The target is the molybdopterin synthase sulfur carrier subunit from Gammaproteobacteria.

Target sequence: MTIKLCFFARFREKLAINEESYTLESTTCTVEQLLMQLAARGEVWSSLFDGSQNVLVAINQNMATLTSSVSDGDEVAFFPPVTGG

Starting antibody Fv, numbered sequentially along each chain: VH: EVQLVQSGAEVKKPGSSVKVSCKASGYTIGDYYLHWVRQAPGQSLEWIGYIFPEMKFIDYNQKFKNRATLTVDNPTNTAYMELSSLRSEDTAFYYCVNSTEEDNYWGQGTLVTVSS VL: DIQLTQSPSTLSASVGDRVTITCRASESLNYNSYDYLTWFQQKPGKAPKLLMYAGSNLASGVPSRFSGSGSGTEFTLTISSLQPDDFATYYCQQTYKPPFSFGQGTKVEVK

In silico complex, binder last:
Amino acid sequence: MTIKLCFFARFREKLAINEESYTLESTTCTVEQLLMQLAARGEVWSSLFDGSQNVLVAINQNMATLTSSVSDGDEVAFFPPVTGG
Amino acid sequence: EVQLVQSGAEVKKPGSSVKVSCKASGYTIGDYYLHWVRQAPGQSLEWIGYIFPEMKFIDYNQKFKNRATLTVDNPTNTAYMELSSLRSEDTAFYYCVNSTEEDNYWGQGTLVTVSS
Amino acid sequence: DIQLTQSPSTLSASVGDRVTITCRASESLNYNSYDYLTWFQQKPGKAPKLLMYAGSNLASGVPSRFSGSGSGTEFTLTISSLQPDDFATYYCQQTYKPPFSFGQGTKVEVK
Repeated sequence: MTIKLCFFARFREKLAINEESYTLESTTCTVEQLLMQLAARGEVWSSLFDGSQNVLVAINQNMATLTSSVSDGDEVAFFPPVTGG
Repeated sequence: EVQLVQSGAEVKKPGSSVKVSCKASGYTIGDYYLHWVRQAPGQSLEWIGYIFPEMKFIDYNQKFKNRATLTVDNPTNTAYMELSSLRSEDTAFYYCVNSTEEDNYWGQGTLVTVSS
Repeated sequence: DIQLTQSPSTLSASVGDRVTITCRASESLNYNSYDYLTWFQQKPGKAPKLLMYAGSNLASGVPSRFSGSGSGTEFTLTISSLQPDDFATYYCQQTYKPPFSFGQGTKVEVK
């Protein structure tokens, strides 16, 4: 399957990437599995996605949980929790 | 460096509208949460709403539902807060606030005075 | 709506004192191991300044004499040794559920 990864706020800043076309060999993938795959890239990816920082995920502009499934053609957004102000 | 510069003080009559601008420099305004907060003289802070343009997130304090409108003009890197049907209790300093995880940048504030 | 109650409302202190300010939420602000609680400092005639985020994390450039603790419904801001620059009003804010409410404030004033 192929999905679009979209990075916002400090994820965009730290990665220096706005978006990425991401191809999976599997036909099934949860948000948790996706986060683990991104963290496995190492370096900045590990620090952002290894569970040491709070990452919120939306699939097609709908808030997702760790058990939510990712499907072919999905837009998956990565962003921080709402901060004060 | 990050700066938020707001439009000047306004004096308004009850029932009119006000539109406060907030021009950002040193970052792209659409890339982070932007809150609007007000403070009546001598009172605590009150949250109006936030916008995150790139995520298409926008939310309002229900108290201001139907009266407040938050927008962003990306070409000018400027945010706007419009408040309609003004009342005397809307007299306050209005602040725009850029919010990142580790940092928080406030505009200088805009005094809106609503008097009959 | 989530209510935040700060205590005390006013505190008289001297330079060098240990100062403790409490913020209590009407419901838990913890979700997925993140506390949606922020602390601000405000001086007269100025916009608020960020001190702490996520309950206990120091904001950029904030002196280490400031610390935050607590989780869920009860949070504490501590100034280990009060400095002249620390006389101000302190606010907590929650960003767990709209409306993102603030506490009523705690004024720290010279004794």

All structures and outcomes here were computed rather than measured, with binding predicted from how a model scored each interface.

## Mutant 1: heavy-chain 33 and 52, light-chain 32

Heavy-chain Y33Q+F52W with light-chain N32Q improved the modelled interface, and this mutant became the parent. Where F52 had only grazed the target, the larger tryptophan lay against target F8 and F79. Light-chain Q32 gained a hydrogen bond to target N54, while heavy-chain Q33 kept target V82 but gave up P80 and P81. Together, the gains apparently outweighed the losses, which included a salt bridge from heavy-chain D31 to target R12.

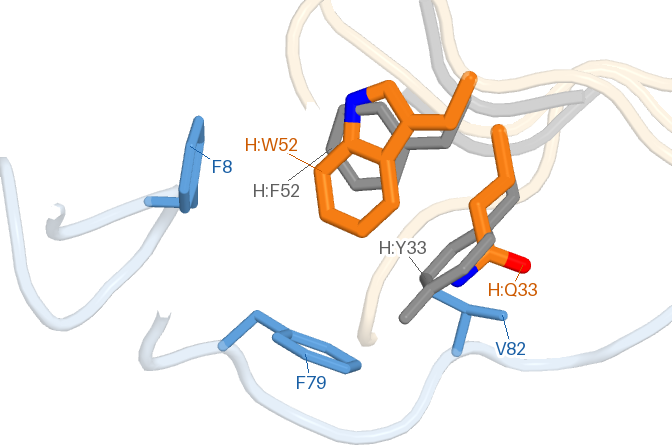
Heavy-chain Y33Q+F52W near target F8, F79 and V82, with old side chains in gray (overlaid on the new pose), new ones in orange and target residues in blue. The close-ups each come from a single predicted structure, whose polar contacts are dashed; some don't hold up in repeat predictions, and the text doesn't count them.

## Mutant 2: heavy-chain 55, light-chain 31

Predicted affinity rose with heavy-chain M55A and light-chain Y31E, and both were carried forward. Alanine kept target F8 but no longer reached F79, and light-chain position 31 lost its backbone hydrogen bond to target N54. These losses do not explain the gain.

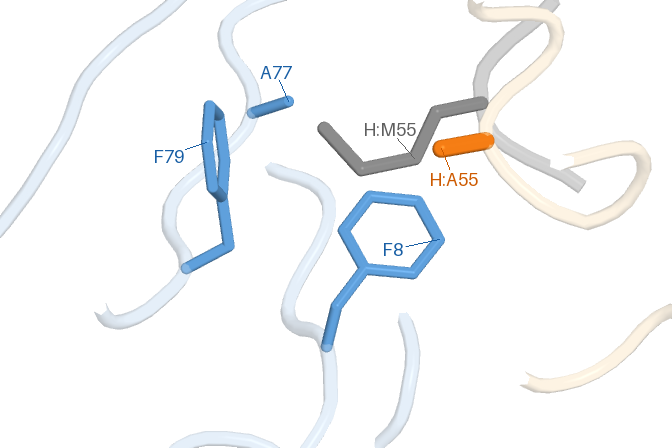
Heavy-chain M55A beside target F8, A77 and F79.

## Mutant 3: light-chain 36, 38 and 53

Light-chain Y36T+T38M+Y53L was far inferior to the parent by the score. Y36 had hydrogen-bonded to target N54 and rested on P81, and Y53 had touched target T83; neither smaller replacement held a steady contact. Methionine met target T83 but lost threonine's bond to its backbone. Any of these losses could have mattered.

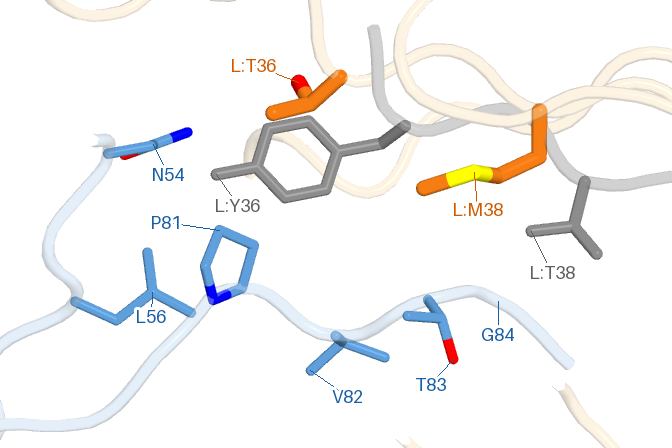
Light-chain Y36T+T38M with target N54, L56 and P81 through G84.

## Mutant 4: heavy-chain 97, light-chain 36 and 95

The modelled interface deteriorated sharply with heavy-chain V97F and light-chain Y36L+T95I. Leucine preserved the contact with target P81 but could not hydrogen-bond to N54. F97 and I95 both pressed against target G84, so crowding at the target's C-terminal tail may have added to the cost.

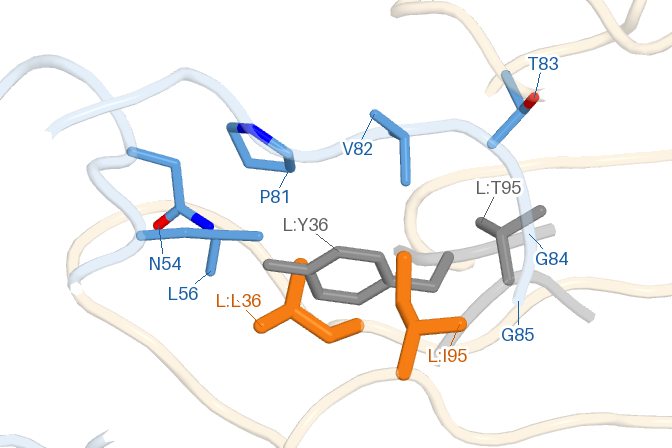
Light-chain Y36L+T95I with target N54, L56 and P81 through G85.

## Mutant 5: light-chain 36 and 95

Light-chain Y36W+T95S lowered predicted affinity steeply. Tryptophan still covered target P81 but lost the bond to N54, while serine, like threonine, only skimmed the tail. This suggests that an aromatic ring cannot stand in for tyrosine's hydroxyl, though Y36W was not tested alone.

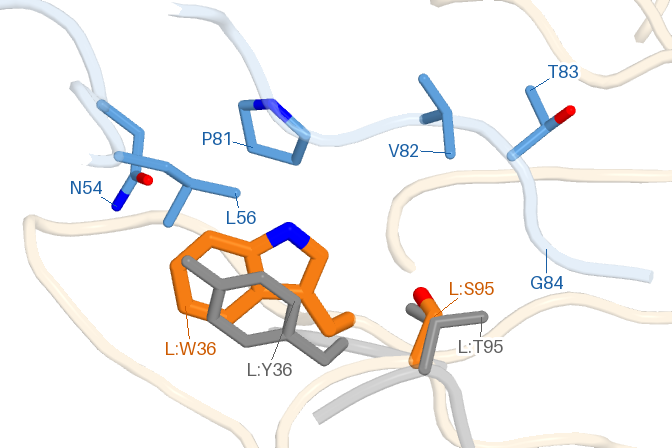
Light-chain Y36W+T95S near target N54, L56 and P81 through G84.

## Mutant 6: heavy-chain 57, light-chain 34

Pairing heavy-chain F57W with light-chain Y34I made the modelled interface much worse. Tryptophan retained target A58, Q61 and F79 and added A77. Isoleucine stayed against target N54 but lost tyrosine's contact with P81, a plausible source of some of the damage.

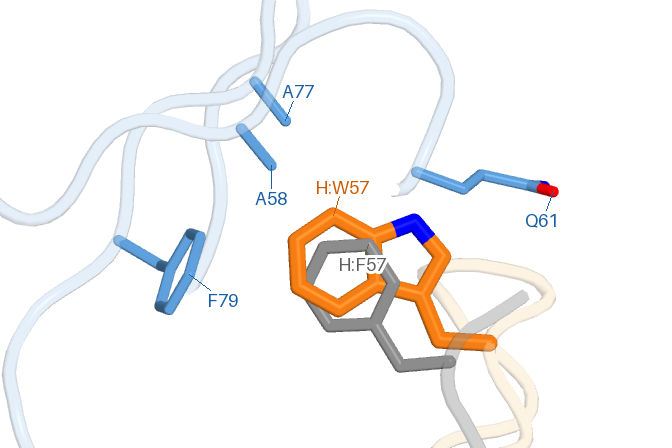
Heavy-chain F57W among target A58, Q61, A77 and F79.

## Mutant 7: heavy-chain 100

Predicted affinity fell with heavy-chain T100D. Both residues hydrogen-bonded to target T83 through their backbone, so the contacts offer no explanation. Placing a charge near the bound tail may have been costly in this setting.

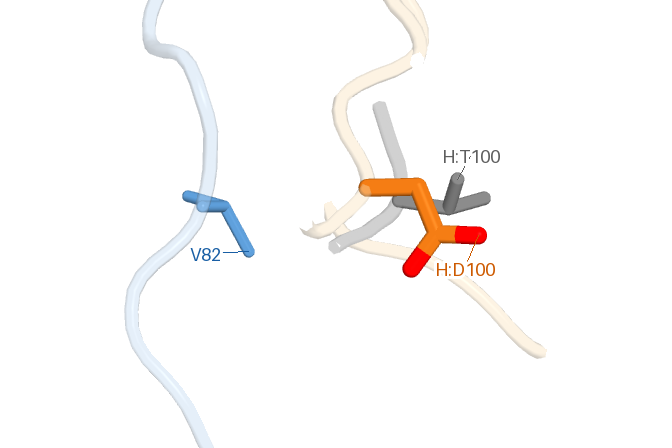
Heavy-chain T100D near target V82.

## Mutant 8: heavy-chain 100 and 103, light-chain 95

Heavy-chain T100D+D103G with light-chain T95I scored about level with the parent, which was retained. Both heavy-chain positions kept their backbone bonds to target T83, and isoleucine made firmer contact with that residue. The added mutations seem to have offset T100D, perhaps by removing a nearby negative charge or by improving packing.

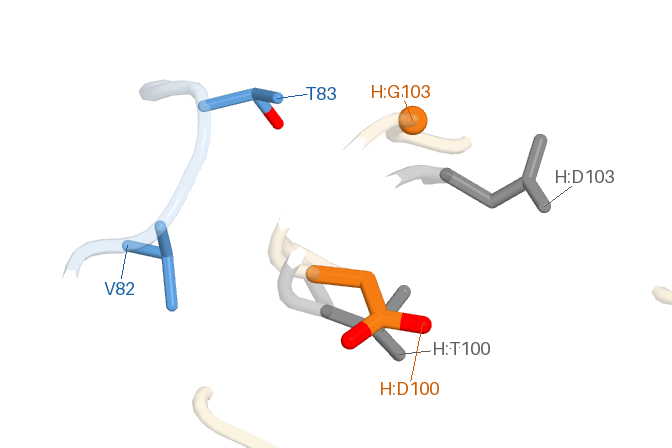
Heavy-chain T100D+D103G beside target V82 and T83.

## Mutant 9: heavy-chain 55, light-chain 38 and 53

A large drop in predicted affinity followed heavy-chain A55S with light-chain T38V+Y53F. Serine still touched target F8, and phenylalanine still touched target T83. Valine resembles threonine in shape but lacks its hydroxyl, and the bond to the target T83 backbone disappeared. That loss is a likely suspect, although it was not isolated.

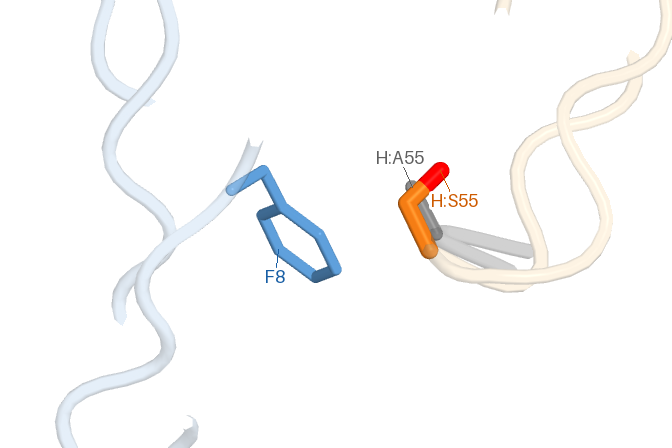
Heavy-chain A55S against target F8.

## Mutant 10: heavy-chain 99

Heavy-chain S99F alone caused the modelled interface to deteriorate badly. Serine had hydrogen-bonded to the side chain of target T83 and the backbone of T83 and G84. Phenylalanine touched target V82 through G85 but made none of those bonds, and heavy-chain N104 lost its own bond to T83. This site appears to need a small polar residue.

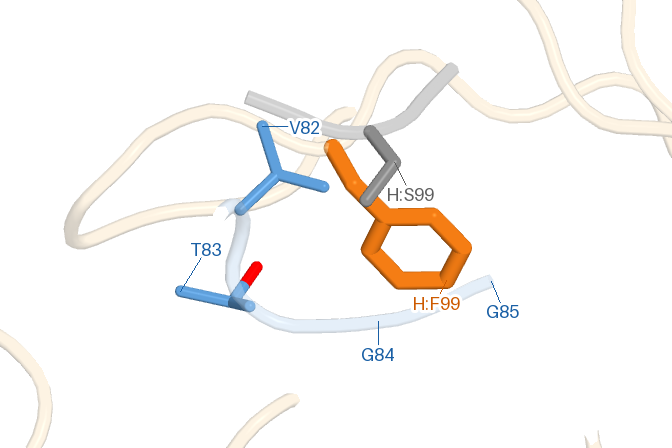
Heavy-chain S99F along target V82 through G85.

## Mutant 11: heavy-chain 33 and 102, light-chain 53

By the score, heavy-chain Q33E+E102Q with light-chain Y53L was far inferior. The heavy-chain positions kept their contacts, while leucine loosened tyrosine's hold on target T83. That loss, or the new charge beside hydrophobic target V82, may have been responsible.

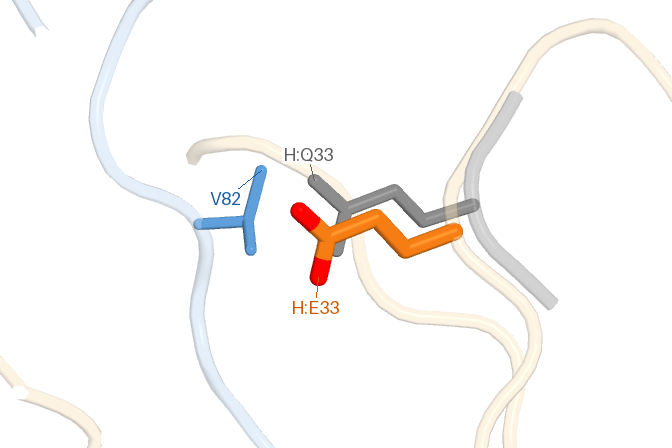
Heavy-chain Q33E next to target V82.

## Mutant 12: light-chain 34

On its own, light-chain Y34I lowered predicted affinity. Contact with target N54 survived, but P81 was lost again. Aromatic rings stack well on proline, which probably favors tyrosine here. The fall was smaller than in mutant 6, suggesting that heavy-chain F57W had also hurt there.

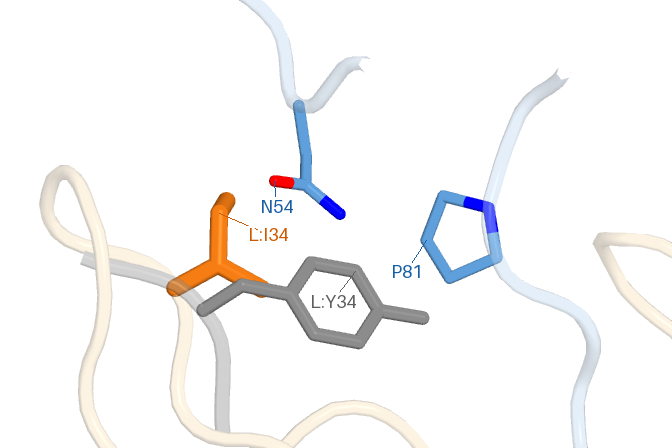
Light-chain Y34I with target N54 and P81.

## Mutant 13: heavy-chain 55 and 103, light-chain 55

The modelled interface deteriorated with heavy-chain A55I+D103S and light-chain G55A. Isoleucine reached target F79 as well as F8, serine kept the backbone bond to target T83, and light-chain position 55 had no steady contact before or after. Nothing here clearly accounts for the decline.

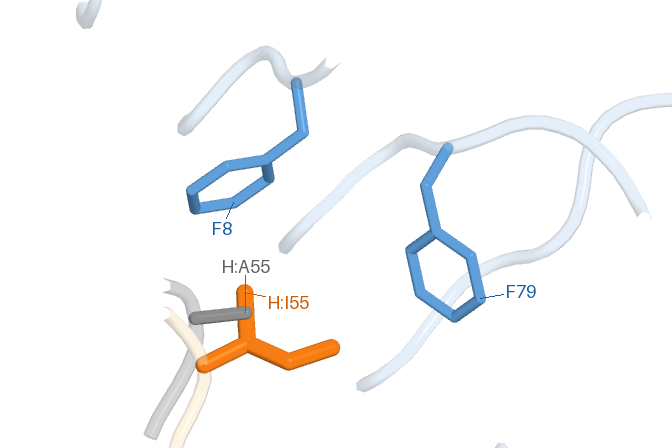
Heavy-chain A55I beside target F8 and F79.

## Mutant 14: heavy-chain 33

Heavy-chain Q33Y, a return to the starting residue, was inferior by the score. Tyrosine touched target V82, as glutamine had, without recovering its original bond to P80. Heavy-chain E54 also lost target F8, and heavy-chain W106 lost target G85. Glutamine seems the better fit in this parent.

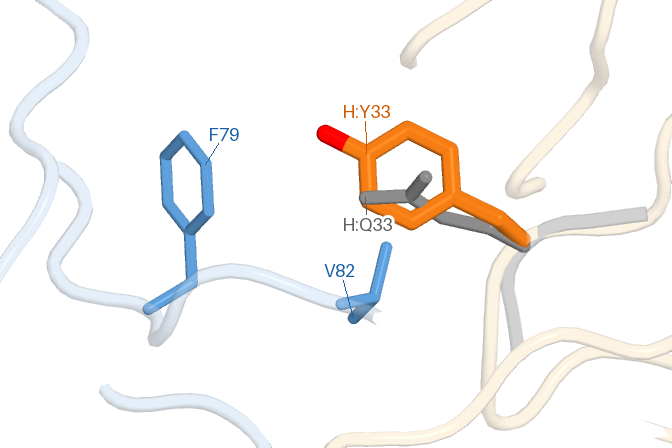
Heavy-chain Q33Y near target F79 and V82.

## Mutant 15: heavy-chain 103

Heavy-chain D103E left predicted affinity essentially unchanged and was not kept. This position bonded to target T83 through its backbone, so a longer side chain of the same charge presumably mattered little.

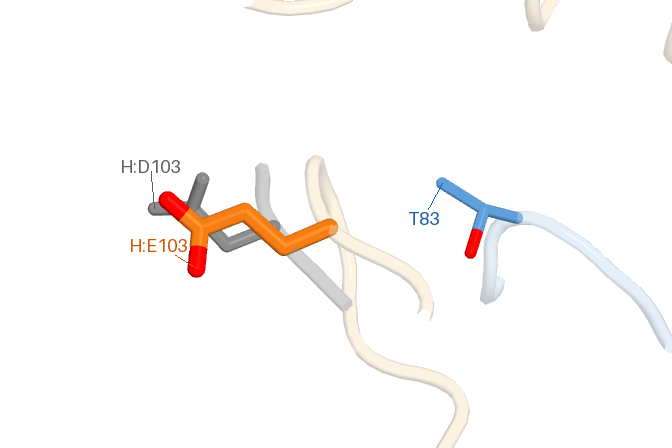
Heavy-chain D103E beside target T83.

## Mutant 16: heavy-chain 57

With heavy-chain F57L, the modelled interface improved, giving a new parent. Leucine released target A58 but kept Q61 and F79, and neighboring heavy-chain K56 now touched Q61 too. A smaller hydrophobic side chain may have let the loop settle more comfortably.

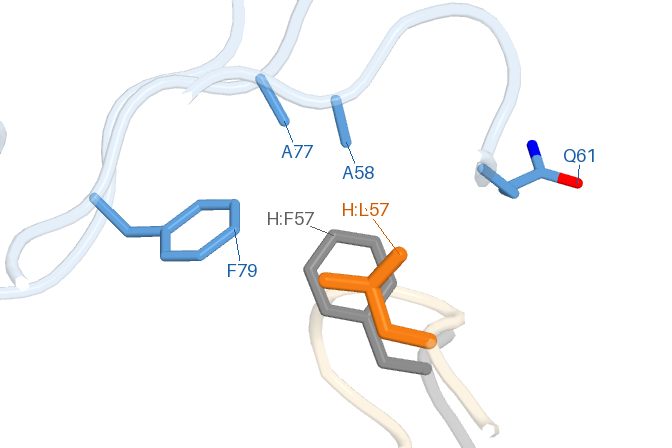
Heavy-chain F57L among target A58, Q61, A77 and F79.

## Mutant 17: heavy-chain 57 and 100, light-chain 95

Predicted affinity fell sharply with heavy-chain L57Y+T100L and light-chain T95H. Tyrosine traded target F79 for a hydrogen bond to E75, and histidine pressed on target V82 and G84. Heavy-chain position 100 lost its backbone-to-backbone bond with target T83, and heavy-chain S99 lost its bond to that residue's side chain. A disturbed grip on the tail may explain much of the fall.

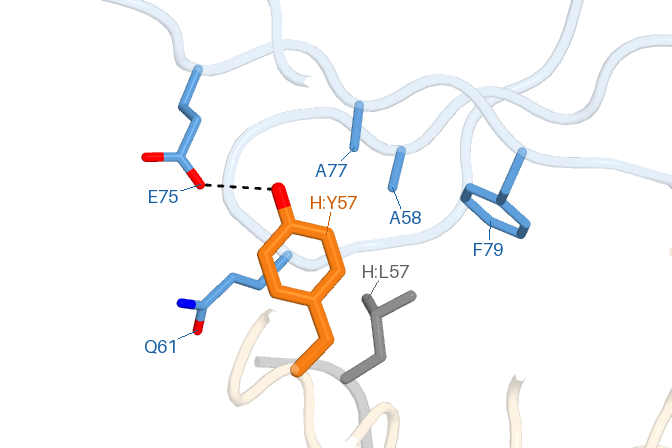
Heavy-chain L57Y with target A58, Q61, E75, A77 and F79.

## Mutant 18: heavy-chain 55 and 104

Heavy-chain A55I+N104D scored below the parent. Isoleucine again added target F79, but aspartate lost asparagine's hydrogen bonds to target T83 and the G84 backbone. Replacing an amide donor with a charged acceptor could explain this, though A55I may share the blame.

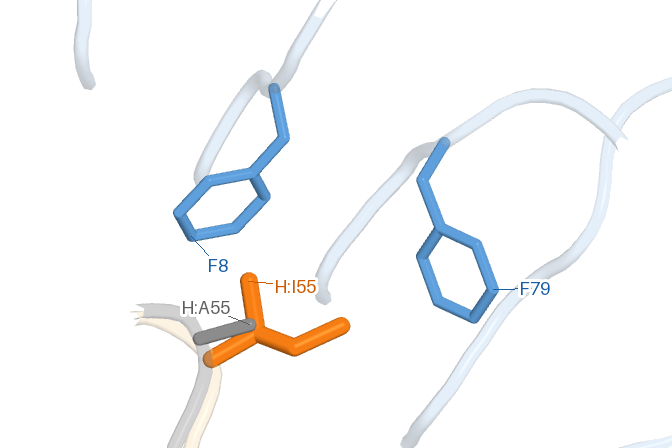
Heavy-chain A55I near target F8 and F79.

## What the target wants

The best design was mutant 16, far superior to the start by the score. It carried heavy-chain Y33Q+F52W+M55A+F57L and light-chain Y31E+N32Q.

Final sequence: VH: EVQLVQSGAEVKKPGSSVKVSCKASGYTIGDYQLHWVRQAPGQSLEWIGYIWPEAKLIDYNQKFKNRATLTVDNPTNTAYMELSSLRSEDTAFYYCVNSTEEDNYWGQGTLVTVSS VL: DIQLTQSPSTLSASVGDRVTITCRASESLNEQSYDYLTWFQQKPGKAPKLLMYAGSNLASGVPSRFSGSGSGTEFTLTISSLQPDDFATYYCQQTYKPPFSFGQGTKVEVK

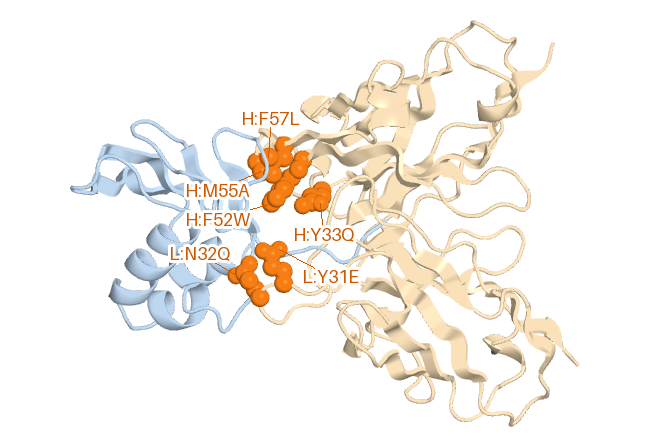
The final complex, with the target in pale blue, the binder in pale orange and side chains that differ from the start as orange spheres.

The predictions favor holding the target's tail, T83 through G85, with compact polar side chains. Heavy-chain S99 has the clearest support, alongside hydrogen bonds from heavy-chain N104 and light-chain T38 and Q93. Heavy-chain 100 and 103 contribute their backbones; 103 tolerated glutamate, whereas aspartate alone at 100 hurt. Nearby, the model prefers glutamine at heavy-chain 33 against target V82, light-chain tyrosines at 34 and 36 against target N54 and P81, and probably another at light-chain 53 against T83.

On the target's F8 and F79 patch, the favored combination is heavy-chain tryptophan at 52, alanine at 55 and leucine at 57, though only the leucine was introduced alone. Heavy-chain E54 and E101 form modelled salt bridges with target R12 and R10, respectively, and were never varied.

The predictions argue against bulky rings at the tail's tip and against removing the hydroxyls and amides that bond to it. Extra contacts alone were a poor guide, since several larger side chains touched more of the target in mutants whose predicted affinity fell.